Side-chain swaps in a minibinder against a CYTH domain-containing protein from Clostridia

Target sequence: MGMEIERKFLVKEMPDDLSIYKAREIEQAYLNFTPTIRIRHDKSADLEKYELTYKGQGDFAHEEYNLPLDKASYENLLKKHEGSVIKKTRYMVPLGKLTAELDIFEGDLQGCSLVEVEFESIEEENAFVPPSWFGKDVTAGGEYSNARLAKGILPSDLMKG

Starting binder sequence: RELDEDDPDVLVILTETVTDKDGNESILRGLIEEDGLRLTLSNENATESLVITDEDMIADFEKAFEKNAEKGPMRDEEVGDRNVEITVERRRR

A model of the two together, with the target as the first chain:
Amino acid sequence: MGMEIERKFLVKEMPDDLSIYKAREIEQAYLNFTPTIRIRHDKSADLEKYELTYKGQGDFAHEEYNLPLDKASYENLLKKHEGSVIKKTRYMVPLGKLTAELDIFEGDLQGCSLVEVEFESIEEENAFVPPSWFGKDVTAGGEYSNARLAKGILPSDLMKG
Amino acid sequence: RELDEDDPDVLVILTETVTDKDGNESILRGLIEEDGLRLTLSNENATESLVITDEDMIADFEKAFEKNAEKGPMRDEEVGDRNVEITVERRRR
Repeated sequence: MGMEIERKFLVKEMPDDLSIYKAREIEQAYLNFTPTIRIRHDKSADLEKYELTYKGQGDFAHEEYNLPLDKASYENLLKKHEGSVIKKTRYMVPLGKLTAELDIFEGDLQGCSLVEVEFESIEEENAFVPPSWFGKDVTAGGEYSNARLAKGILPSDLMKG
Repeated sequence: RELDEDDPDVLVILTETVTDKDGNESILRGLIEEDGLRLTLSNENATESLVITDEDMIADFEKAFEKNAEKGPMRDEEVGDRNVEITVERRRR
């Protein structure tokens, strides 16, 4: 099973000086929510890509089917979005051997932030001790998914830049 | 060829076949018909489907599949190091 192992947290306290970390500028939108068809523009200093993702549901949960897009197709498909276009900067913050992906949202979600950590194994996940600047673990329940944020369904405790 | 809904003799088939590192296979198949693009995701145990009716979206899906089909089989390291094969097929009925 090609399982993605990750946890998601609120941000209790911003790290000092984010400019020292590698960053990715991310724009994404949903063409369909159930099942999910998402398009994404992901840009860093080293890489720029446009991508469509079909995310399975039910028996296909955790399955992603990716299709690279050219810029023109991305821009045309973006006009067909449902819900809001999500724009965020993702900072790659080292946590020893792990990396915290700190998302700072922009535009309609200005002031919101979330942080995620991906693990190579369940053992690594079980051993993980969140640093003090992480807030509440919000991994379960899906209330903090980008899809729900795009629908304008915002958890009341999702505040801060 | 134009994906003309008035041509009943043309069948366009989009296929993305994904094999994970354990050998499990999934297929995302699209059938472009007069009334839309039917996307079907299936494996040995389950199937789900979605119909897309927006002409511009359908055209962009086909364009993206065709562009990627030229590459042949590839690996997708971002999603569990999977082997991905994309094809596009046009047939007369």

All structures and binding outcomes here are computed predictions, not experimental measurements.

1. According to the structural model, swapping binder leucine 50 to valine and phenylalanine 61 to alanine greatly decreases binding. In the starting design, which remains the baseline, Leu50 rests against target Asn32, Pro35 and Ile37, and Phe61 against target Ile37 and Leu52. The variant cannot be placed reliably on the target. Shrinking both side chains probably hollows out a shared hydrophobic patch.

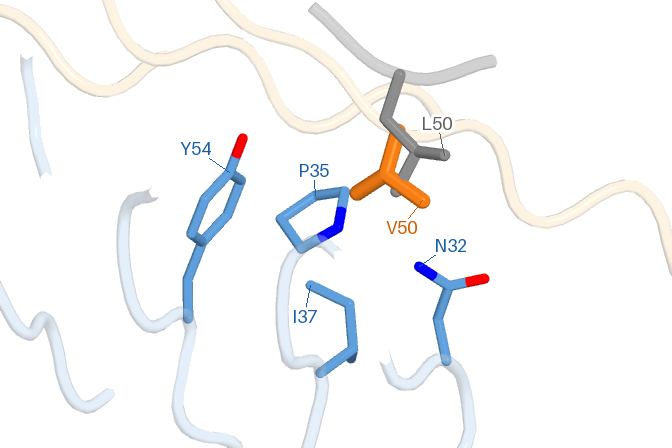
Binder leucine 50 to valine near target Asn32, Pro35, Ile37 and Tyr54, with the old side chain gray, the new one orange and target residues blue. These views use one predicted model apiece and draw its polar contacts as dashes; only those that persist from model to model count as bonds in the text.

2. Per the model, swapping binder isoleucine 86 to glutamine probably impairs recognition of the target. Ile86, on strand 6, only grazes target Leu67, and glutamine finds no lasting partner. The binder also shifts, bringing its Asp20 against the like-charged target Glu63, which may contribute to the loss.

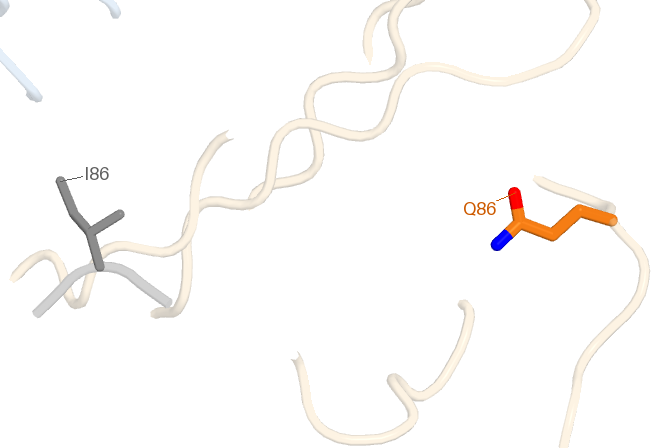
Binder isoleucine 86 to glutamine, with the old binder overlaid on the new pose.

3. For the variant changing binder aspartate 22 to arginine and arginine 82 to lysine, we'd expect weaker binding than the baseline's. The new loop arginine brushes target Met3, while position 82 gives up a marginal contact with target Glu64. Such faint contacts do not explain the decline.

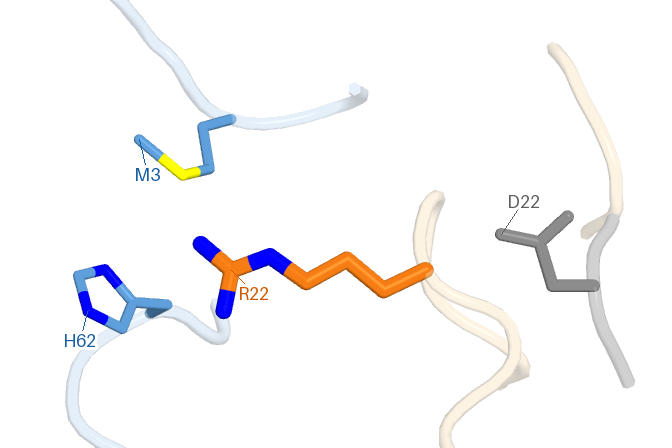
Binder aspartate 22 to arginine near target Met3 and His62, with the old binder overlaid on the new pose.

4. Modeling suggests that, on swapping glutamate 16 to tryptophan and phenylalanine 61 to tryptophan, the binder roughly retains its affinity. On strand 1, Glu16 lies against target Tyr65, whereas tryptophan also reaches target Leu52, Asn66 and Leu67. Trp61 keeps the phenylalanine's partners, and binder Ile27 gains a backbone hydrogen bond to target Tyr65. The larger rings apparently fit but bring no net benefit, and neither is kept.

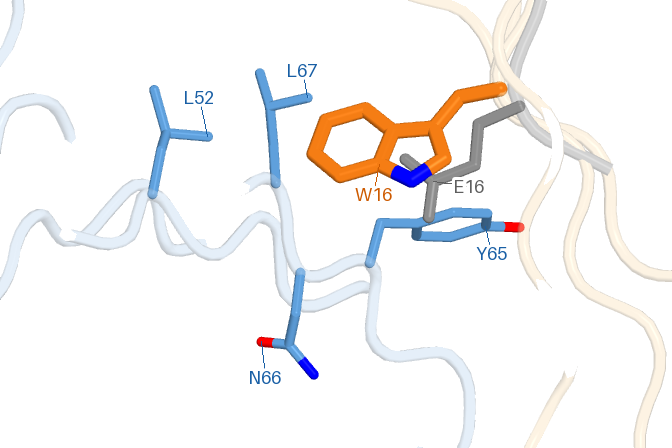
Binder glutamate 16 to tryptophan, with target Leu52, Tyr65, Asn66 and Leu67.

5. If the binder swaps aspartate 60 to threonine, its predicted engagement with the target will likely be preserved. This helix residue stays against target Leu77 and trades target Asn76 for Ser73, while binder Phe61 loses touch with target Ile37. The charge seems dispensable, but the baseline keeps its aspartate.

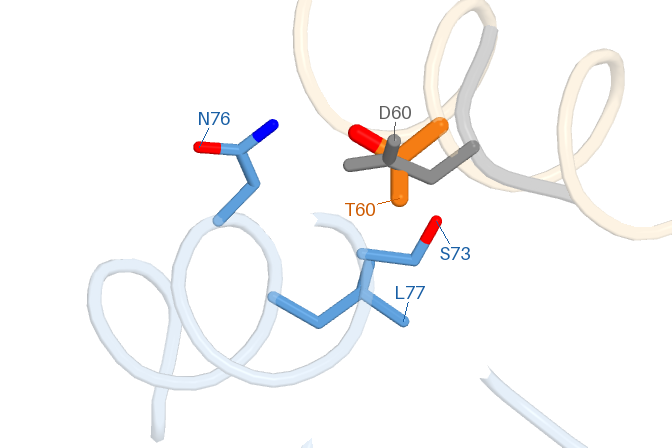
Binder aspartate 60 to threonine, with target Ser73, Asn76 and Leu77.

6. According to the structural model, swapping binder alanine 46 to leucine decreases binding. Both side chains meet target Asp59 and Phe60, so the added bulk finds no new partner, and a new salt bridge from binder Arg82 to target Glu63 does not compensate. A small residue may sit better against this target loop.

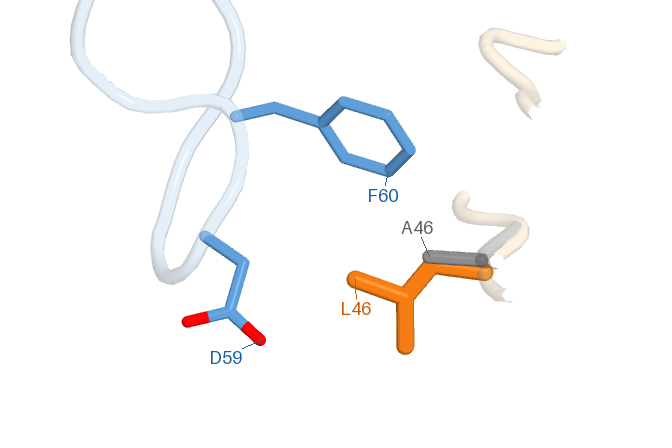
Binder alanine 46 to leucine, with target Asp59 and Phe60.

7. Per the model, swapping binder isoleucine 86 to threonine probably impairs recognition. As with glutamine, the light contact with target Leu67 disappears. Threonine keeps isoleucine's branching but is smaller and polar, so the two variants suggest that hydrophobicity matters here, perhaps for the binder's own fold.

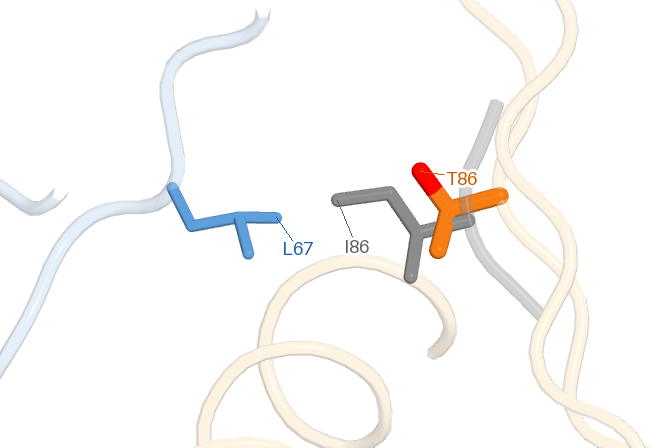
Binder isoleucine 86 to threonine, with target Leu67.

8. For the variant changing binder alanine 64 to glycine and aspartate 76 to asparagine, we'd expect far weaker binding than the baseline's. Ala64 only skims target Leu69 and Asp76 has no stable target partner, yet no dependable complex emerges. Glycine may loosen the binder's helix, although its effect cannot be separated from the asparagine's.

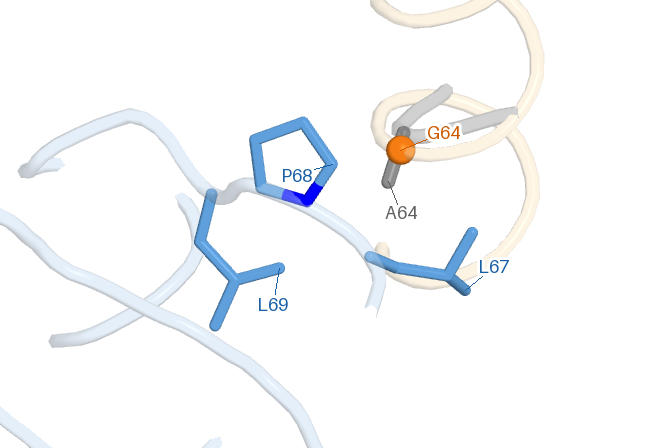
Binder alanine 64 to glycine, with target Leu67, Pro68 and Leu69.

9. Modeling suggests that, on swapping lysine 67 to glycine, the binder loses affinity. Lys67 forms a salt bridge with target Asp70, which glycine cannot replace. Both the missing charge pair and a more flexible helix could be responsible.

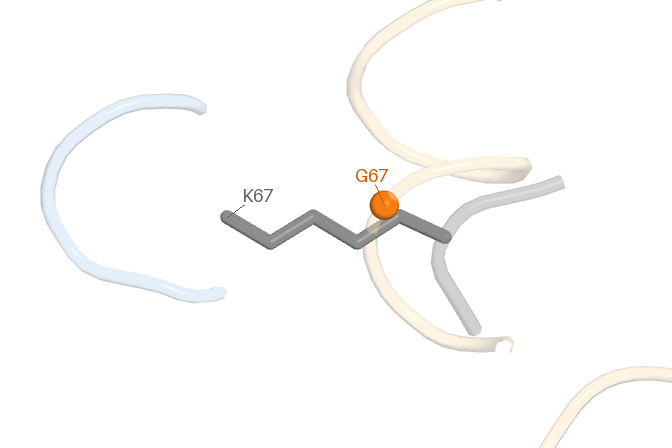
Binder lysine 67 to glycine, with the old binder overlaid on the new pose.

10. If the binder swaps leucine 50 to alanine, its engagement is predicted to suffer. Leucine spans target Asn32, Pro35 and Ile37 from strand 4, but alanine reaches only Pro35. Binder Phe61 also loses target Ile37, suggesting that this hydrophobic patch needs a side chain long enough to cover it.

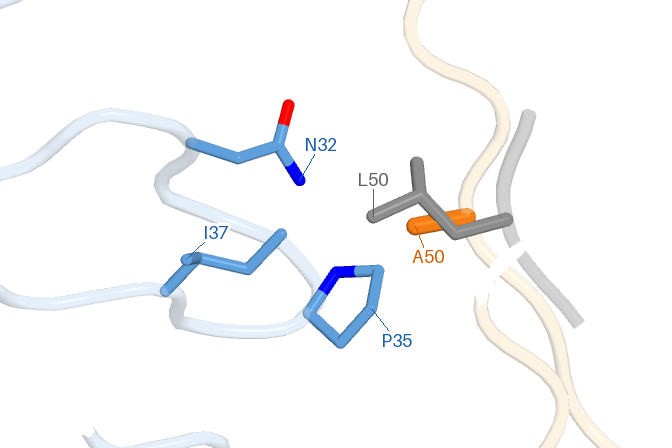
Binder leucine 50 to alanine, with target Asn32, Pro35 and Ile37.

11. According to the structural model, swapping binder glutamate 48 to methionine and methionine 57 to lysine sharply decreases binding. Glu48 hydrogen-bonds to target Tyr54 and the backbone of target Gln57, while Met57 leans on target Lys80. The variant has no well-defined bound position. Methionine cannot reproduce the carboxylate's hydrogen bonds, and lysine would face another positive charge, so either swap could be at fault.

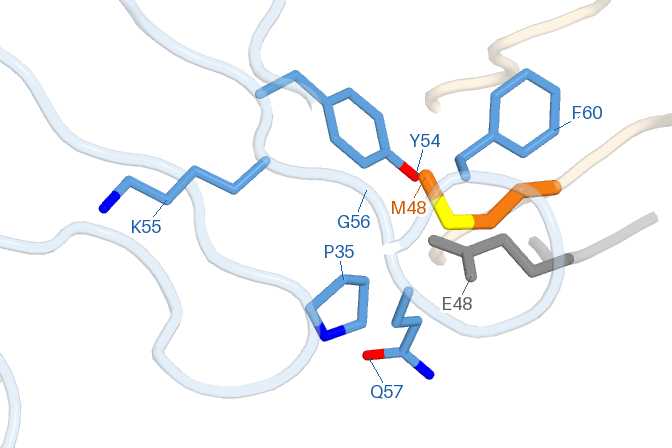
Binder glutamate 48 to methionine, with target Pro35, Tyr54, Gln57 and Phe60.

12. Per the model, swapping binder methionine 57 to tyrosine and aspartate 60 to tryptophan probably impairs recognition severely. Tyr57 keeps target Lys80 and adds Leu31 and Leu77, hydrogen-bonding to the Leu31 backbone. Trp60 keeps target Asn76 and Leu77 and adds Lys79 and Lys80. The richer contacts do not account for the loss, though two bulky rings might crowd this face of the helix.

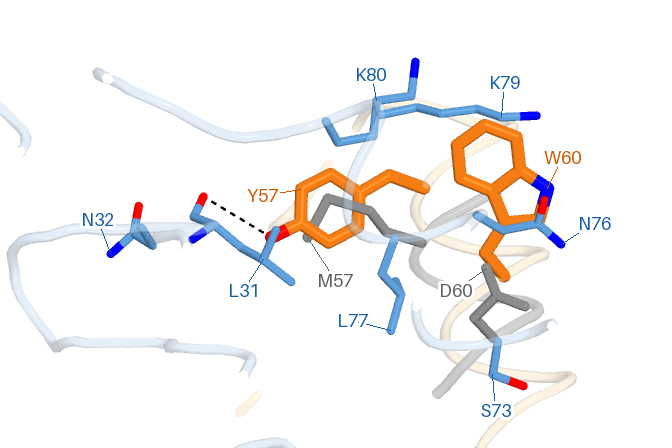
Binder methionine 57 to tyrosine and aspartate 60 to tryptophan, with target Leu31, Asn76, Leu77, Lys79 and Lys80.

13. For the variant changing binder arginine 75 to tyrosine, we'd expect stronger binding than the baseline's. Neither side chain on strand 5 holds a contact with the target, and binder Asp60 loses target Asn76, so the contacts leave the gain unexplained. Tyrosine suits β-strands and may steady the binder's sheet. This variant becomes the baseline.

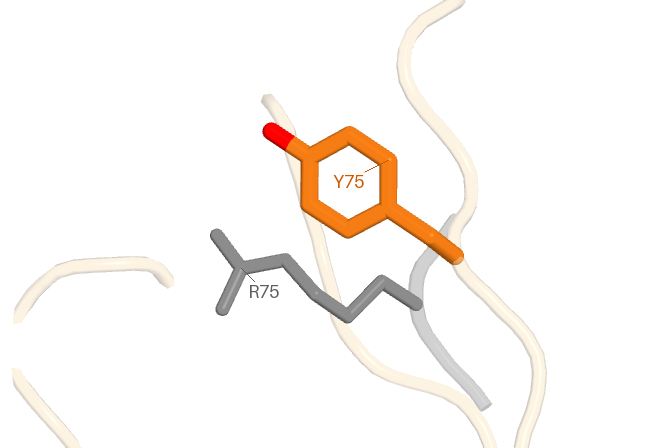
Binder arginine 75 to tyrosine.

14. Modeling suggests that, on swapping glutamate 2 to aspartate and asparagine 83 to threonine, the binder gains affinity. Neither position engages the target steadily, before or after. On binder strand 2, however, Ser26 now meets target Glu63 and hydrogen-bonds to target Tyr65, and Ile27 forms a backbone hydrogen bond to the same tyrosine. The benefit appears indirect and cannot be assigned to one swap. Both join Tyr75 in the baseline.

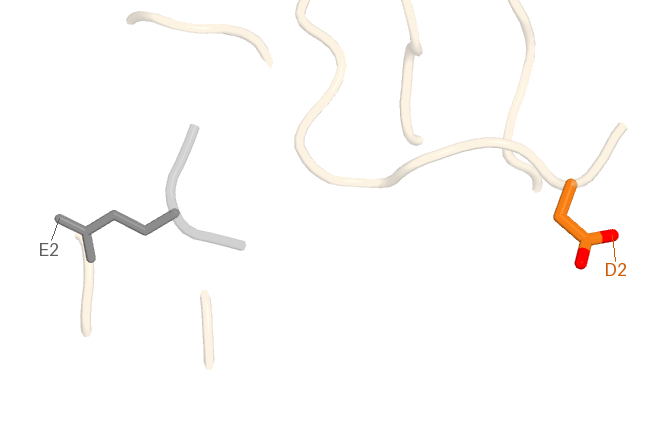
Binder glutamate 2 to aspartate, with the old binder overlaid on the new pose.

15. If the binder swaps leucine 41 to phenylalanine, its predicted engagement will likely be much impaired. Leu41, on strand 3, nestles among target Tyr54, Phe60 and Tyr65. Phenylalanine keeps these and adds target Gly56, but the newly gained contacts of binder Ser26 and Ile27 vanish. The ring may be too large for this aromatic cluster, displacing the neighboring strand.

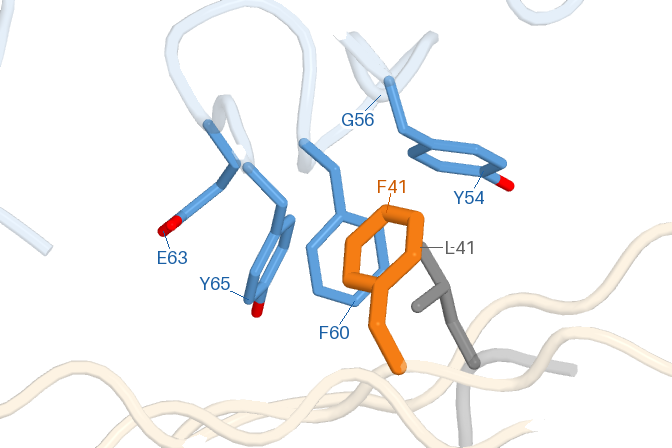
Binder leucine 41 to phenylalanine, with target Tyr54, Gly56, Phe60, Glu63 and Tyr65.

16. According to the structural model, swapping binder glutamate 16 to aspartate greatly decreases binding. In this baseline, Glu16 lies against target Tyr65 and hydrogen-bonds to the backbone of target Asn66. Aspartate, one methylene shorter, hardly reaches either, and binder Ser26 and Ile27 lose their hydrogen bonds to target Tyr65. Since the charge is unchanged and tryptophan is tolerated in variant 4, reach seems to be what counts.

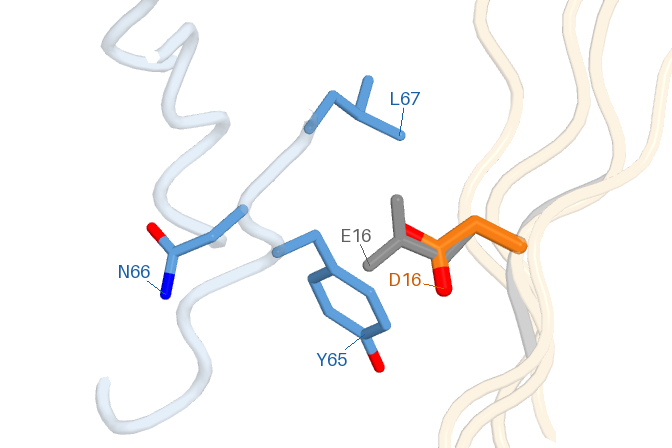
Binder glutamate 16 to aspartate, with target Tyr65, Asn66 and Leu67.

17. Per the model, swapping binder aspartate 60 to threonine in the current baseline probably leaves recognition intact. Threonine keeps target Leu77 and adds target Ser73. As in variant 5, it offers no clear advantage and is not carried forward.

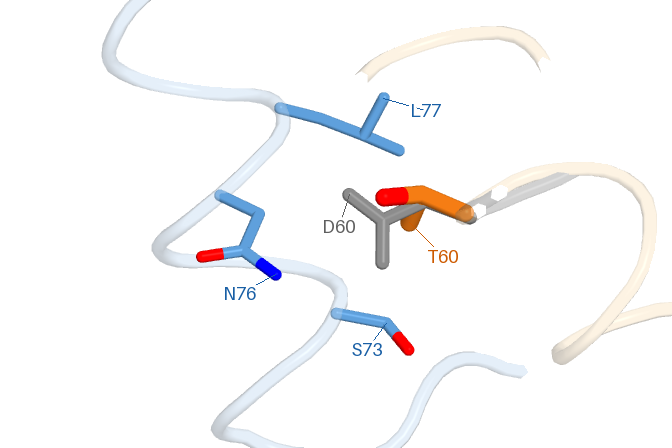
Binder aspartate 60 to threonine, with target Ser73, Asn76 and Leu77.

18. For the variant changing binder glutamate 16 to aspartate and lysine 67 to arginine, we'd expect far weaker binding than the baseline's. Arginine preserves the salt bridge to target Asp70, but Asp16 has no lasting target contact, and binder Ile27 loses its backbone bond to target Tyr65. Given variant 16, the aspartate is probably enough to explain the loss.

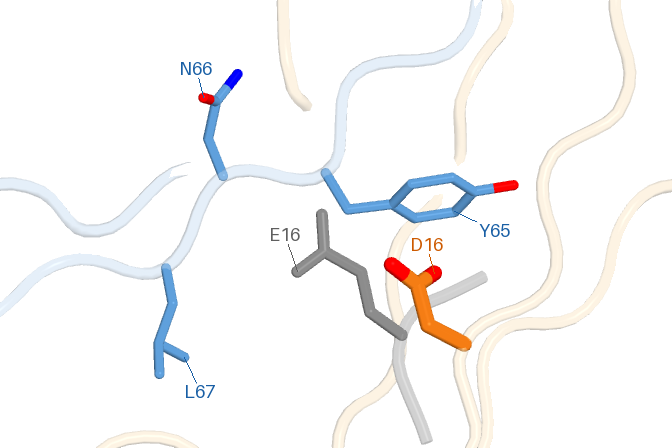
Binder glutamate 16 to aspartate, with target Tyr65, Asn66 and Leu67.

The best design carries glutamate 2 to aspartate, arginine 75 to tyrosine and asparagine 83 to threonine. It is predicted to bind far better than the starting design, through a confidently modeled interface.

Final binder sequence: RDLDEDDPDVLVILTETVTDKDGNESILRGLIEEDGLRLTLSNENATESLVITDEDMIADFEKAFEKNAEKGPMYDEEVGDRTVEITVERRRR

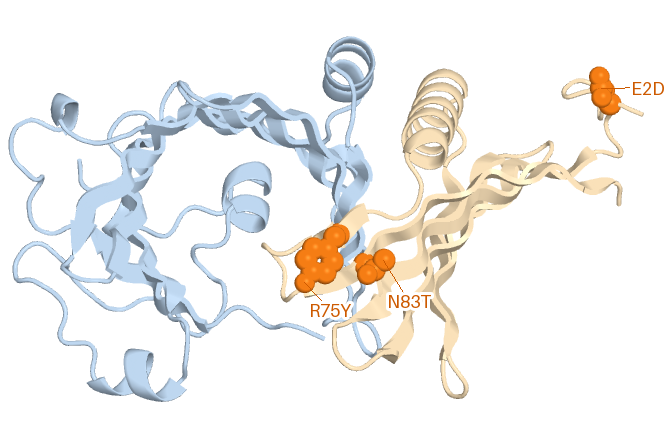
The final complex, with the target pale blue, the binder pale orange and side chains that differ from the start as orange spheres.

The predictions favor a binder that covers this target with closely fitted hydrophobic side chains. Binder Leu41 suits the cluster of target Tyr54, Phe60 and Tyr65, with a small residue at binder position 46 alongside. Binder Leu50 and an aromatic ring at position 61 cover the patch around target Ile37, while a hydrophobic residue is preferred at the binder's peripheral position 86.

They also favor a long side chain at binder position 16 to reach target Tyr65 and Asn66, hydrogen bonds from strand 2 to that tyrosine, and a positive charge at binder position 67 opposite target Asp70. The binder's hydrogen-bonding Glu48 and flexible, uncharged Met57 appear worth keeping, although the evidence comes only from paired swaps. Binder position 60 accepts aspartate or threonine.

The predictions disfavor shortening the binder's side chains at positions 16 and 50, enlarging those at 41 and 46, pairing large rings at 57 and 60, and putting glycine in the helix. More contact alone does not improve predicted binding, and the gains here come from swaps outside the interface that leave its central side chains in place.